# Mutating a nanobody against a Gemmobacter response regulator

The starting design is a 119-residue nanobody set against the helices and loops of a response regulator from Gemmobacter. All structures and binding effects here come from calculation, with nothing measured at the bench.

Target sequence: MSDPRIIHVDDCPDIRVLVKIALETVAGLPLVQFESGDEVVRHAQDIEADLFLLDVMMPGLTGPQAFQQLRAMPRFSATPAIFLTAKATERELKDLKGPGILGTITKPFDALTLGQQIRALWDASLFGRVA

Starting nanobody, numbered sequentially along the chain: QVQLVESGGGLVQAGGTLKLSCAASGSTSGIFLMAWYRQAPGKQRELVASIFRAAIPDYADSVKGRFTISKDNAENTLYLRMNSLKPEDTAVYYCKAMSQSPSGYDHYWGQGTQVTVSS

Computed backbone of the complex, before any changes:
Amino acid sequence: MSDPRIIHVDDCPDIRVLVKIALETVAGLPLVQFESGDEVVRHAQDIEADLFLLDVMMPGLTGPQAFQQLRAMPRFSATPAIFLTAKATERELKDLKGPGILGTITKPFDALTLGQQIRALWDASLFGRVA
Amino acid sequence: QVQLVESGGGLVQAGGTLKLSCAASGSTSGIFLMAWYRQAPGKQRELVASIFRAAIPDYADSVKGRFTISKDNAENTLYLRMNSLKPEDTAVYYCKAMSQSPSGYDHYWGQGTQVTVSS
Repeated sequence: MSDPRIIHVDDCPDIRVLVKIALETVAGLPLVQFESGDEVVRHAQDIEADLFLLDVMMPGLTGPQAFQQLRAMPRFSATPAIFLTAKATERELKDLKGPGILGTITKPFDALTLGQQIRALWDASLFGRVA
Repeated sequence: QVQLVESGGGLVQAGGTLKLSCAASGSTSGIFLMAWYRQAPGKQRELVASIFRAAIPDYADSVKGRFTISKDNAENTLYLRMNSLKPEDTAVYYCKAMSQSPSGYDHYWGQGTQVTVSS
């Protein structure tokens, strides 16, 4: 069982730094990062991903919109996502459920435990659990 | 609230060294990430270096090996030591801090300090 190749997308440079520290330095999970939903979609043919980690609210394509476009591509049609989201209403959280969505992680998150949270969701998805 | 005040900017010849300081005051106990940004004339503000919990630094590729970020928790002061300065490092340098709140992250900015590197 190998670690997932993670693609992270967030338009906030500080959050990208925080996630990079949490995953690469603390958890030993390498990742590739993009600044927008439009950017990751534009580079989709040149990337390899086992798991998308997507901010929800971004200028241009939102995280869910970017995920929808990525899942429409044959190479990513089975690739799951985890969403990073600010504290949200129950209505907003309902929009973050569906096929291929492993879960949500609320901001602010703890950079010391973020990798463990992601590993838990990833490992659960590998054992074929029904969402 | 957090207030950030930068100092230490100035004019320096290429190849020279400067040390920027950013004194943090106010409700600082929740700060977990501090950073230096810079904005050159006609360009967008860019992240230069950051430090997580005064312990884990990260650097933009353009400054890696030349700049060192550090924080003195006792003095609540962020530093950026800039060695081997180049004309392309000329910019206004801004201190930034992030803290947690129940609704997300709070972001605080300093007023900026000018760094000018002559060729």

On the target's helices, Asp14 forms a salt bridge with nanobody Lys96 and a hydrogen bond with framework Tyr37. From CDR2, Phe52 and Ile56 cover a largely hydrophobic patch around target Leu18 and Ile21, while Asp58 pairs with target Lys20. From CDR3, Tyr105 reaches the target's Lys107–Phe109 loop. Each candidate is compared with the parent sequence, the best design up to that point.

1. What happens with M98R and G104Y, both in CDR3? Result: predicted affinity is much lower. In the parent, Met98 lies against target Asp14 and Gly104 grazes target Pro108. Arginine might seem a natural partner for Asp14, but nanobody Lys96 already pairs with it, and tyrosine adds considerable bulk. The candidate cannot be placed reliably, so neither explanation can be checked.

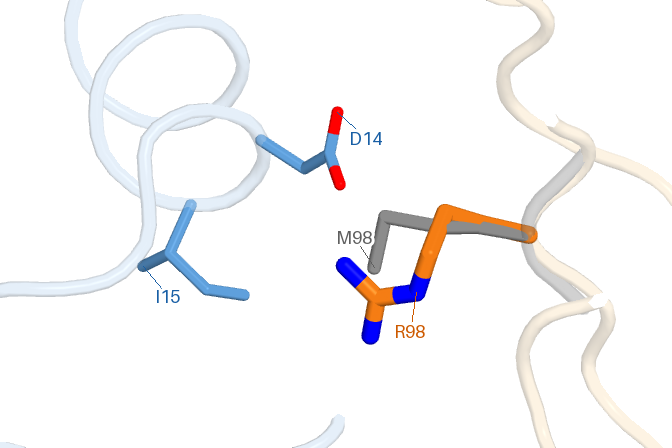
M98R near target Asp14 and Ile15, overlaid on the parent's pose, with the old side chain gray, the new one orange and target residues blue. In every panel, a dashed line is a polar contact in that particular model; the text goes by what most predictions agree on, which may be fewer bonds.

2. How does S50P in CDR2 fare alongside S101R in CDR3? Result: this is a poorer predicted binder. The serines only skim target Val17 and Pro108, respectively, and the new binding position is uncertain. Proline restricts the backbone and arginine brings a long, charged side chain; either could disturb the fit.

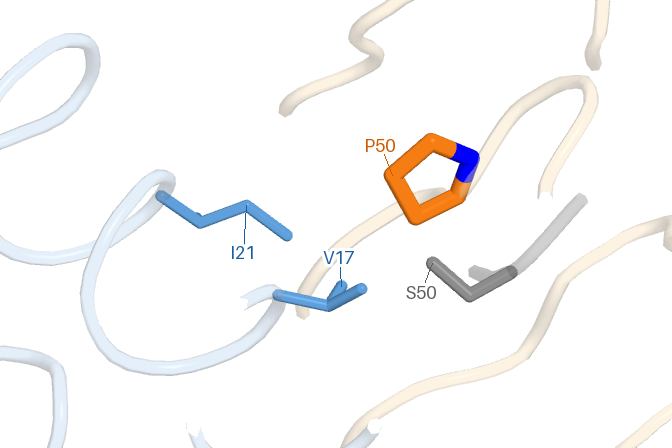
S50P with target Val17 and Ile21.

3. What about enlarging two CDR2 residues with S50M and F52W? Result: the candidate is far inferior by the score. Phe52 normally nestles against target Leu18, Ile21 and Ala111, with Ser50 at the edge of target Val17. No dependable complex emerges. Two larger side chains may be more than this surface can accommodate.

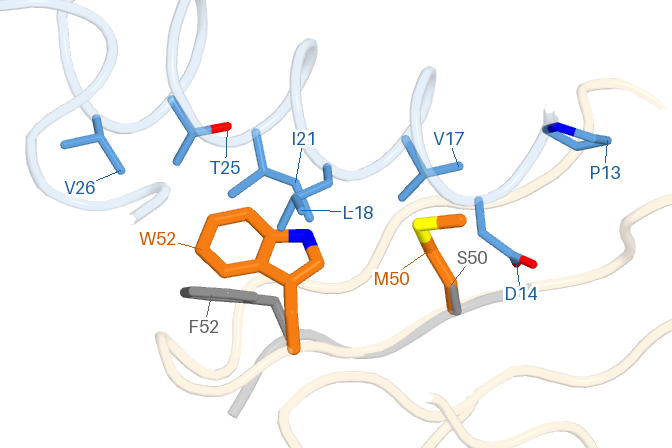
F52W and S50M overlaid on the parent's pose, near target Val17, Leu18 and Ile21.

4. What do the CDR2 mutations F52K and R53N do? Result: predicted affinity is sharply lower. Lysine puts a charge where Phe52 meets nonpolar target side chains, plausibly a costly exchange. Asparagine replaces an arginine that lightly brushes target Asp110 and Leu112. With the new arrangement unresolved, the two effects cannot be separated.

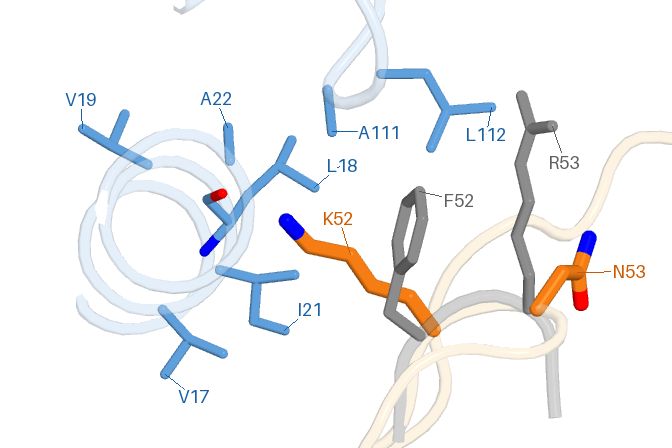
F52K and R53N overlaid on the parent's pose, near target Leu18, Ile21, Ala111 and Leu112.

5. Suppose S50M is paired with G104A? Result: it makes a poorer predicted binder. Both mutations enlarge small residues that just reach the target, Ser50 at Val17 and Gly104 at Pro108, and the modelled placement is again unreliable. The decline is smaller than when S50M accompanied F52W, though methionine's own effect remains unknown.

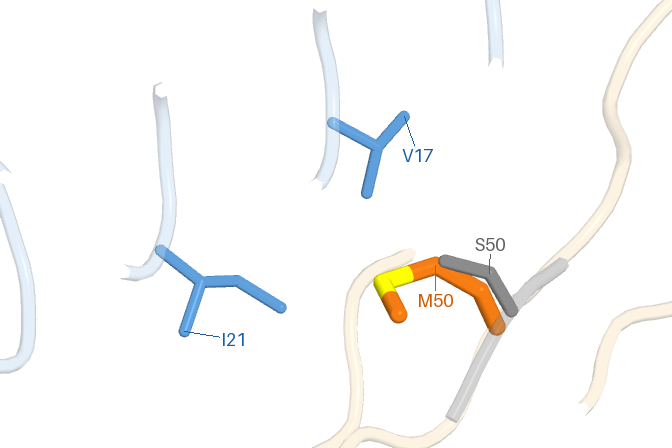
S50M with target Val17 and Ile21.

6. How do F52Q and Y105W change things? Result: by the score, this pair is greatly inferior. The parent's Tyr105 rests against target Ile15, Lys107 and Pro108 and hydrogen-bonds to the backbone of target Phe109. Tryptophan is bulkier and lacks the hydroxyl, while glutamine puts a polar group in Phe52's hydrophobic site. Either could explain why no convincing complex forms in the model.

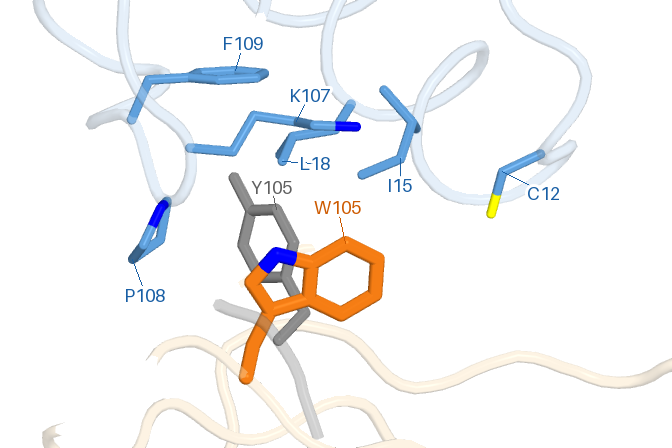
Y105W overlaid on the parent's pose, near target Ile15, Lys107, Pro108 and Phe109.

7. What follows from A55I in CDR2 and Q100S in CDR3? Result: predicted affinity is higher, and this becomes the parent sequence. Position 55 makes no consistent contact before or after, and the shorter Ser100 still meets target Pro108. Elsewhere, nanobody Leu47 gains contact with target Pro13, and nanobody Arg53 settles against target Leu112. The pair may subtly reseat the nanobody, but neither mutation can be credited alone.

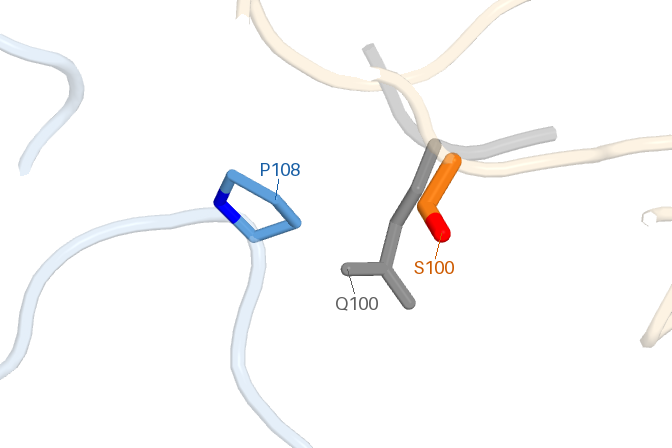
Q100S with target Pro108.

8. And A54G with P57A, both in CDR2? Result: the candidate is a better predicted binder, so both mutations carry forward. Neither position engages the target consistently in either design, although framework Leu47 picks up contact with target Val17. Adding glycine and removing proline both loosen a backbone, which may help CDR2 settle. The contacts alone offer little explanation.

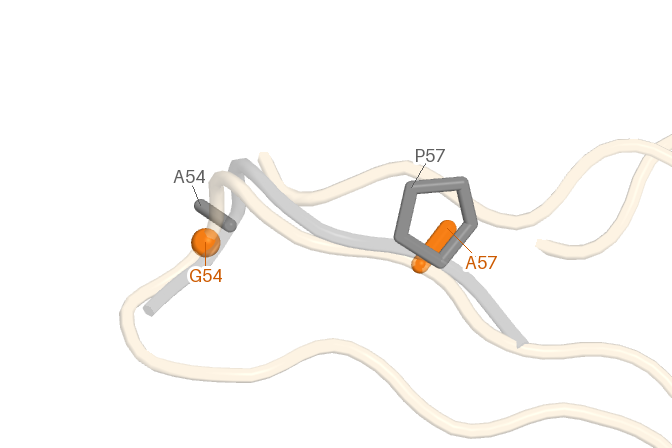
A54G and P57A, with no target residue close enough to be drawn.

9. What if F32L in CDR1 and Y105L swap two aromatic rings for leucines? Result: predicted affinity is far lower. In this parent both rings touch target Leu18, and Tyr105 also holds the target's Lys107–Phe109 loop. Leucine stays hydrophobic but offers neither a flat ring nor a hydroxyl. Losing the tyrosine is a plausible cause, though the candidate's structure is too uncertain to tell.

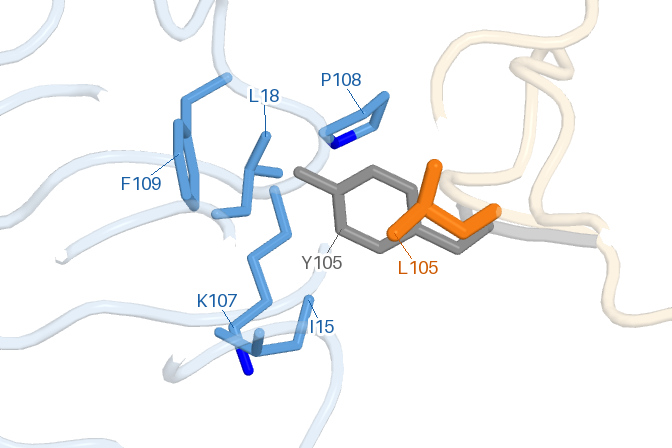
Y105L overlaid on the parent's pose, near target Ile15, Leu18, Lys107, Pro108 and Phe109.

10. What does F52Y do by itself? Result: it is inferior by the score. Phe52 in the parent contacts target Leu18, Ile21, Ala111 and Leu112. Tyrosine keeps the others but loses Ile21. This single mutation isolates the cost of an added hydroxyl, which probably shifts the ring within its nonpolar surroundings.

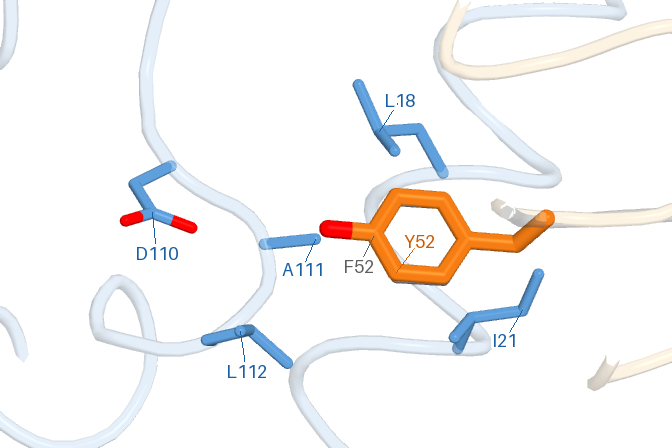
F52Y with target Leu18, Ile21, Asp110, Ala111 and Leu112.

11. How does the nanobody respond to I56L and Y105I? Result: it becomes a much poorer predicted binder, with no trustworthy placement. Ile56 lies against target Ile21 and Thr25, and leucine keeps its size while moving the branch point. Isoleucine at 105 gives up the ring and hydroxyl beside the target's Lys107–Phe109 loop. That is the larger chemical change, but either mutation may contribute.

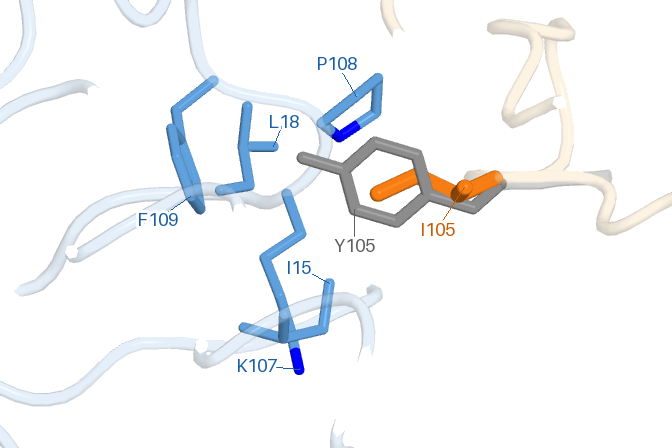
Y105I with target Ile15, Leu18, Lys107, Pro108 and Phe109.

12. What is the effect of F32V alone? Result: predicted affinity is much higher, giving a new parent sequence. Phe32 pressed against target Leu18, whereas valine only grazes it. Nanobody Leu33 gains contact with target Val17 and nanobody Met98 with target Ile15, while framework Leu47 loses target Val17. Removing the ring may let neighbouring residues fit the helix better. This also suggests that Y105L was the larger liability in candidate 9, although leucine and valine need not behave alike.

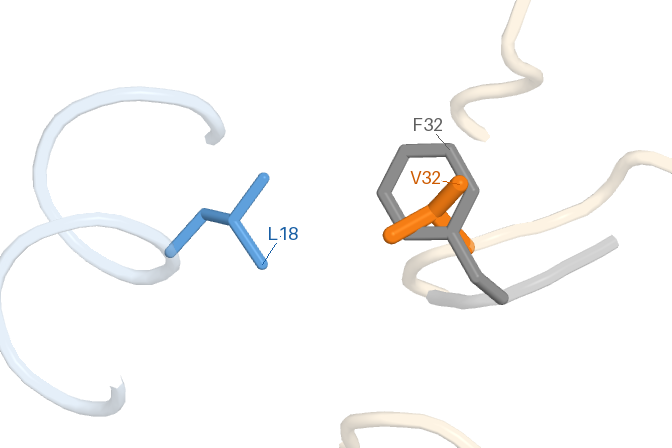
F32V with target Leu18.

13. Where do S50V and S101E lead? Result: the pair is markedly inferior by the score. Val50 touches target Val17, as Ser50 does in this parent, and Glu101 only skims target Pro108, like the serine it replaces. The losses come elsewhere: nanobody Leu33, Leu47 and Asp58 lose packing against target Val17, Pro13 and Lys20, respectively. Valine's extra bulk may nudge the helix away, though the new negative charge could also matter.

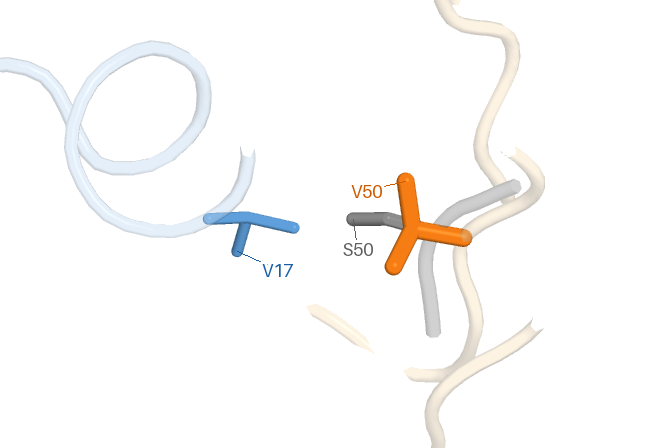
S50V with target Val17.

14. What about D58S together with Y105L? Result: predicted affinity is substantially lower. The parent's Asp58 touches target Val17 and forms a salt bridge with target Lys20, which neutral serine cannot reproduce. Leucine again removes Tyr105's ring and hydroxyl. The complex is not reliably modelled, and because both mutations disturb established contacts, the salt bridge's own worth is unclear.

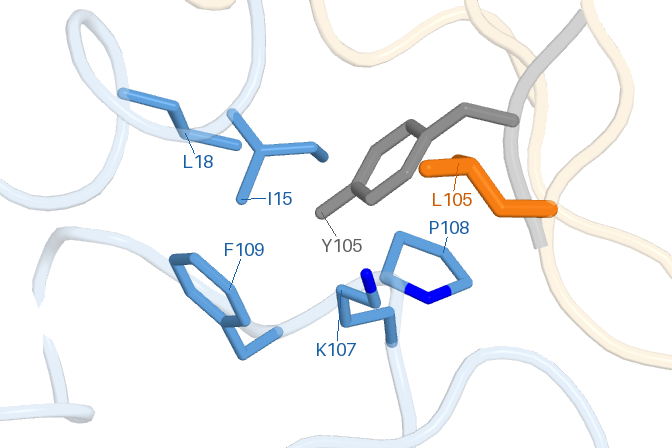
Y105L with target Ile15, Leu18, Lys107, Pro108 and Phe109.

15. How do F52L and M98H perform together? Result: this is a far poorer predicted binder, with no well-defined position on the target. Leucine offers less surface than Phe52 to the hydrophobic patch. Histidine puts a rigid, polar ring where flexible Met98 lies along target Asp14, Ile15 and Leu18. Both changes could weaken the packing around target Leu18.

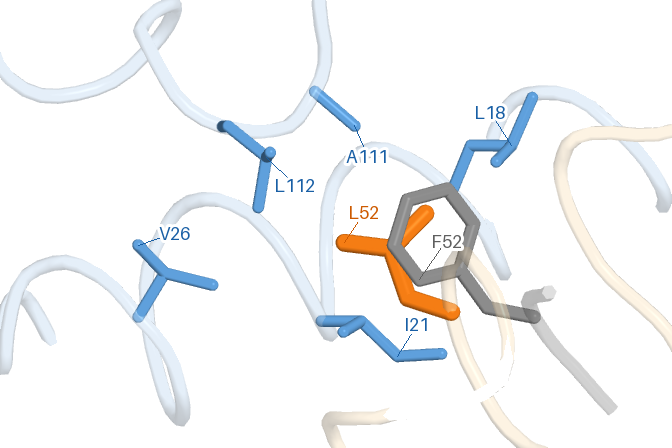
F52L with target Leu18, Ile21, Val26, Ala111 and Leu112.

The best design is candidate 12, carrying F32V, A54G, A55I, P57A and Q100S. It is a much better predicted binder than the starting design, and its interface is modelled with confidence.

Final sequence: QVQLVESGGGLVQAGGTLKLSCAASGSTSGIVLMAWYRQAPGKQRELVASIFRGIIADYADSVKGRFTISKDNAENTLYLRMNSLKPEDTAVYYCKAMSSSPSGYDHYWGQGTQVTVSS

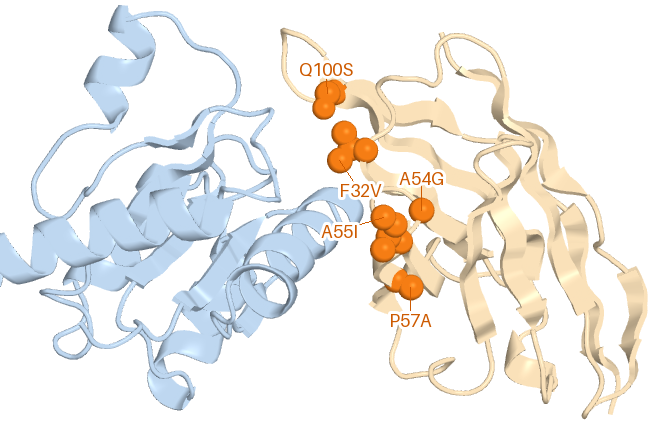
The final complex, with the target pale blue, the nanobody pale orange and side chains that differ from the start shown as orange spheres.

For this target, the predictions favor hydrophobic cover over Leu18, Ile21, Ala111 and Leu112. Phenylalanine at nanobody position 52 supplies it, flanked by Ile56 and flexible Met98. Tyrosine at nanobody position 105 spans helix and loop and hydrogen-bonds to the target's Phe109 backbone. Polar partners complete the modelled interface: nanobody Lys96 and Tyr37 for target Asp14, and nanobody Asp58 for target Lys20.

Around that core, the predictions favor modest side chains, most clearly valine over phenylalanine at nanobody position 32. They also favor Gly54 with Ala57, and Ile55 with Ser100, each supported only as a pair. They discourage replacing the nanobody's Phe52, Met98 or Tyr105, or enlarging its Ser50, Ser101 or Gly104. Of those cautions, only the one against F52Y rests on a mutation tested alone.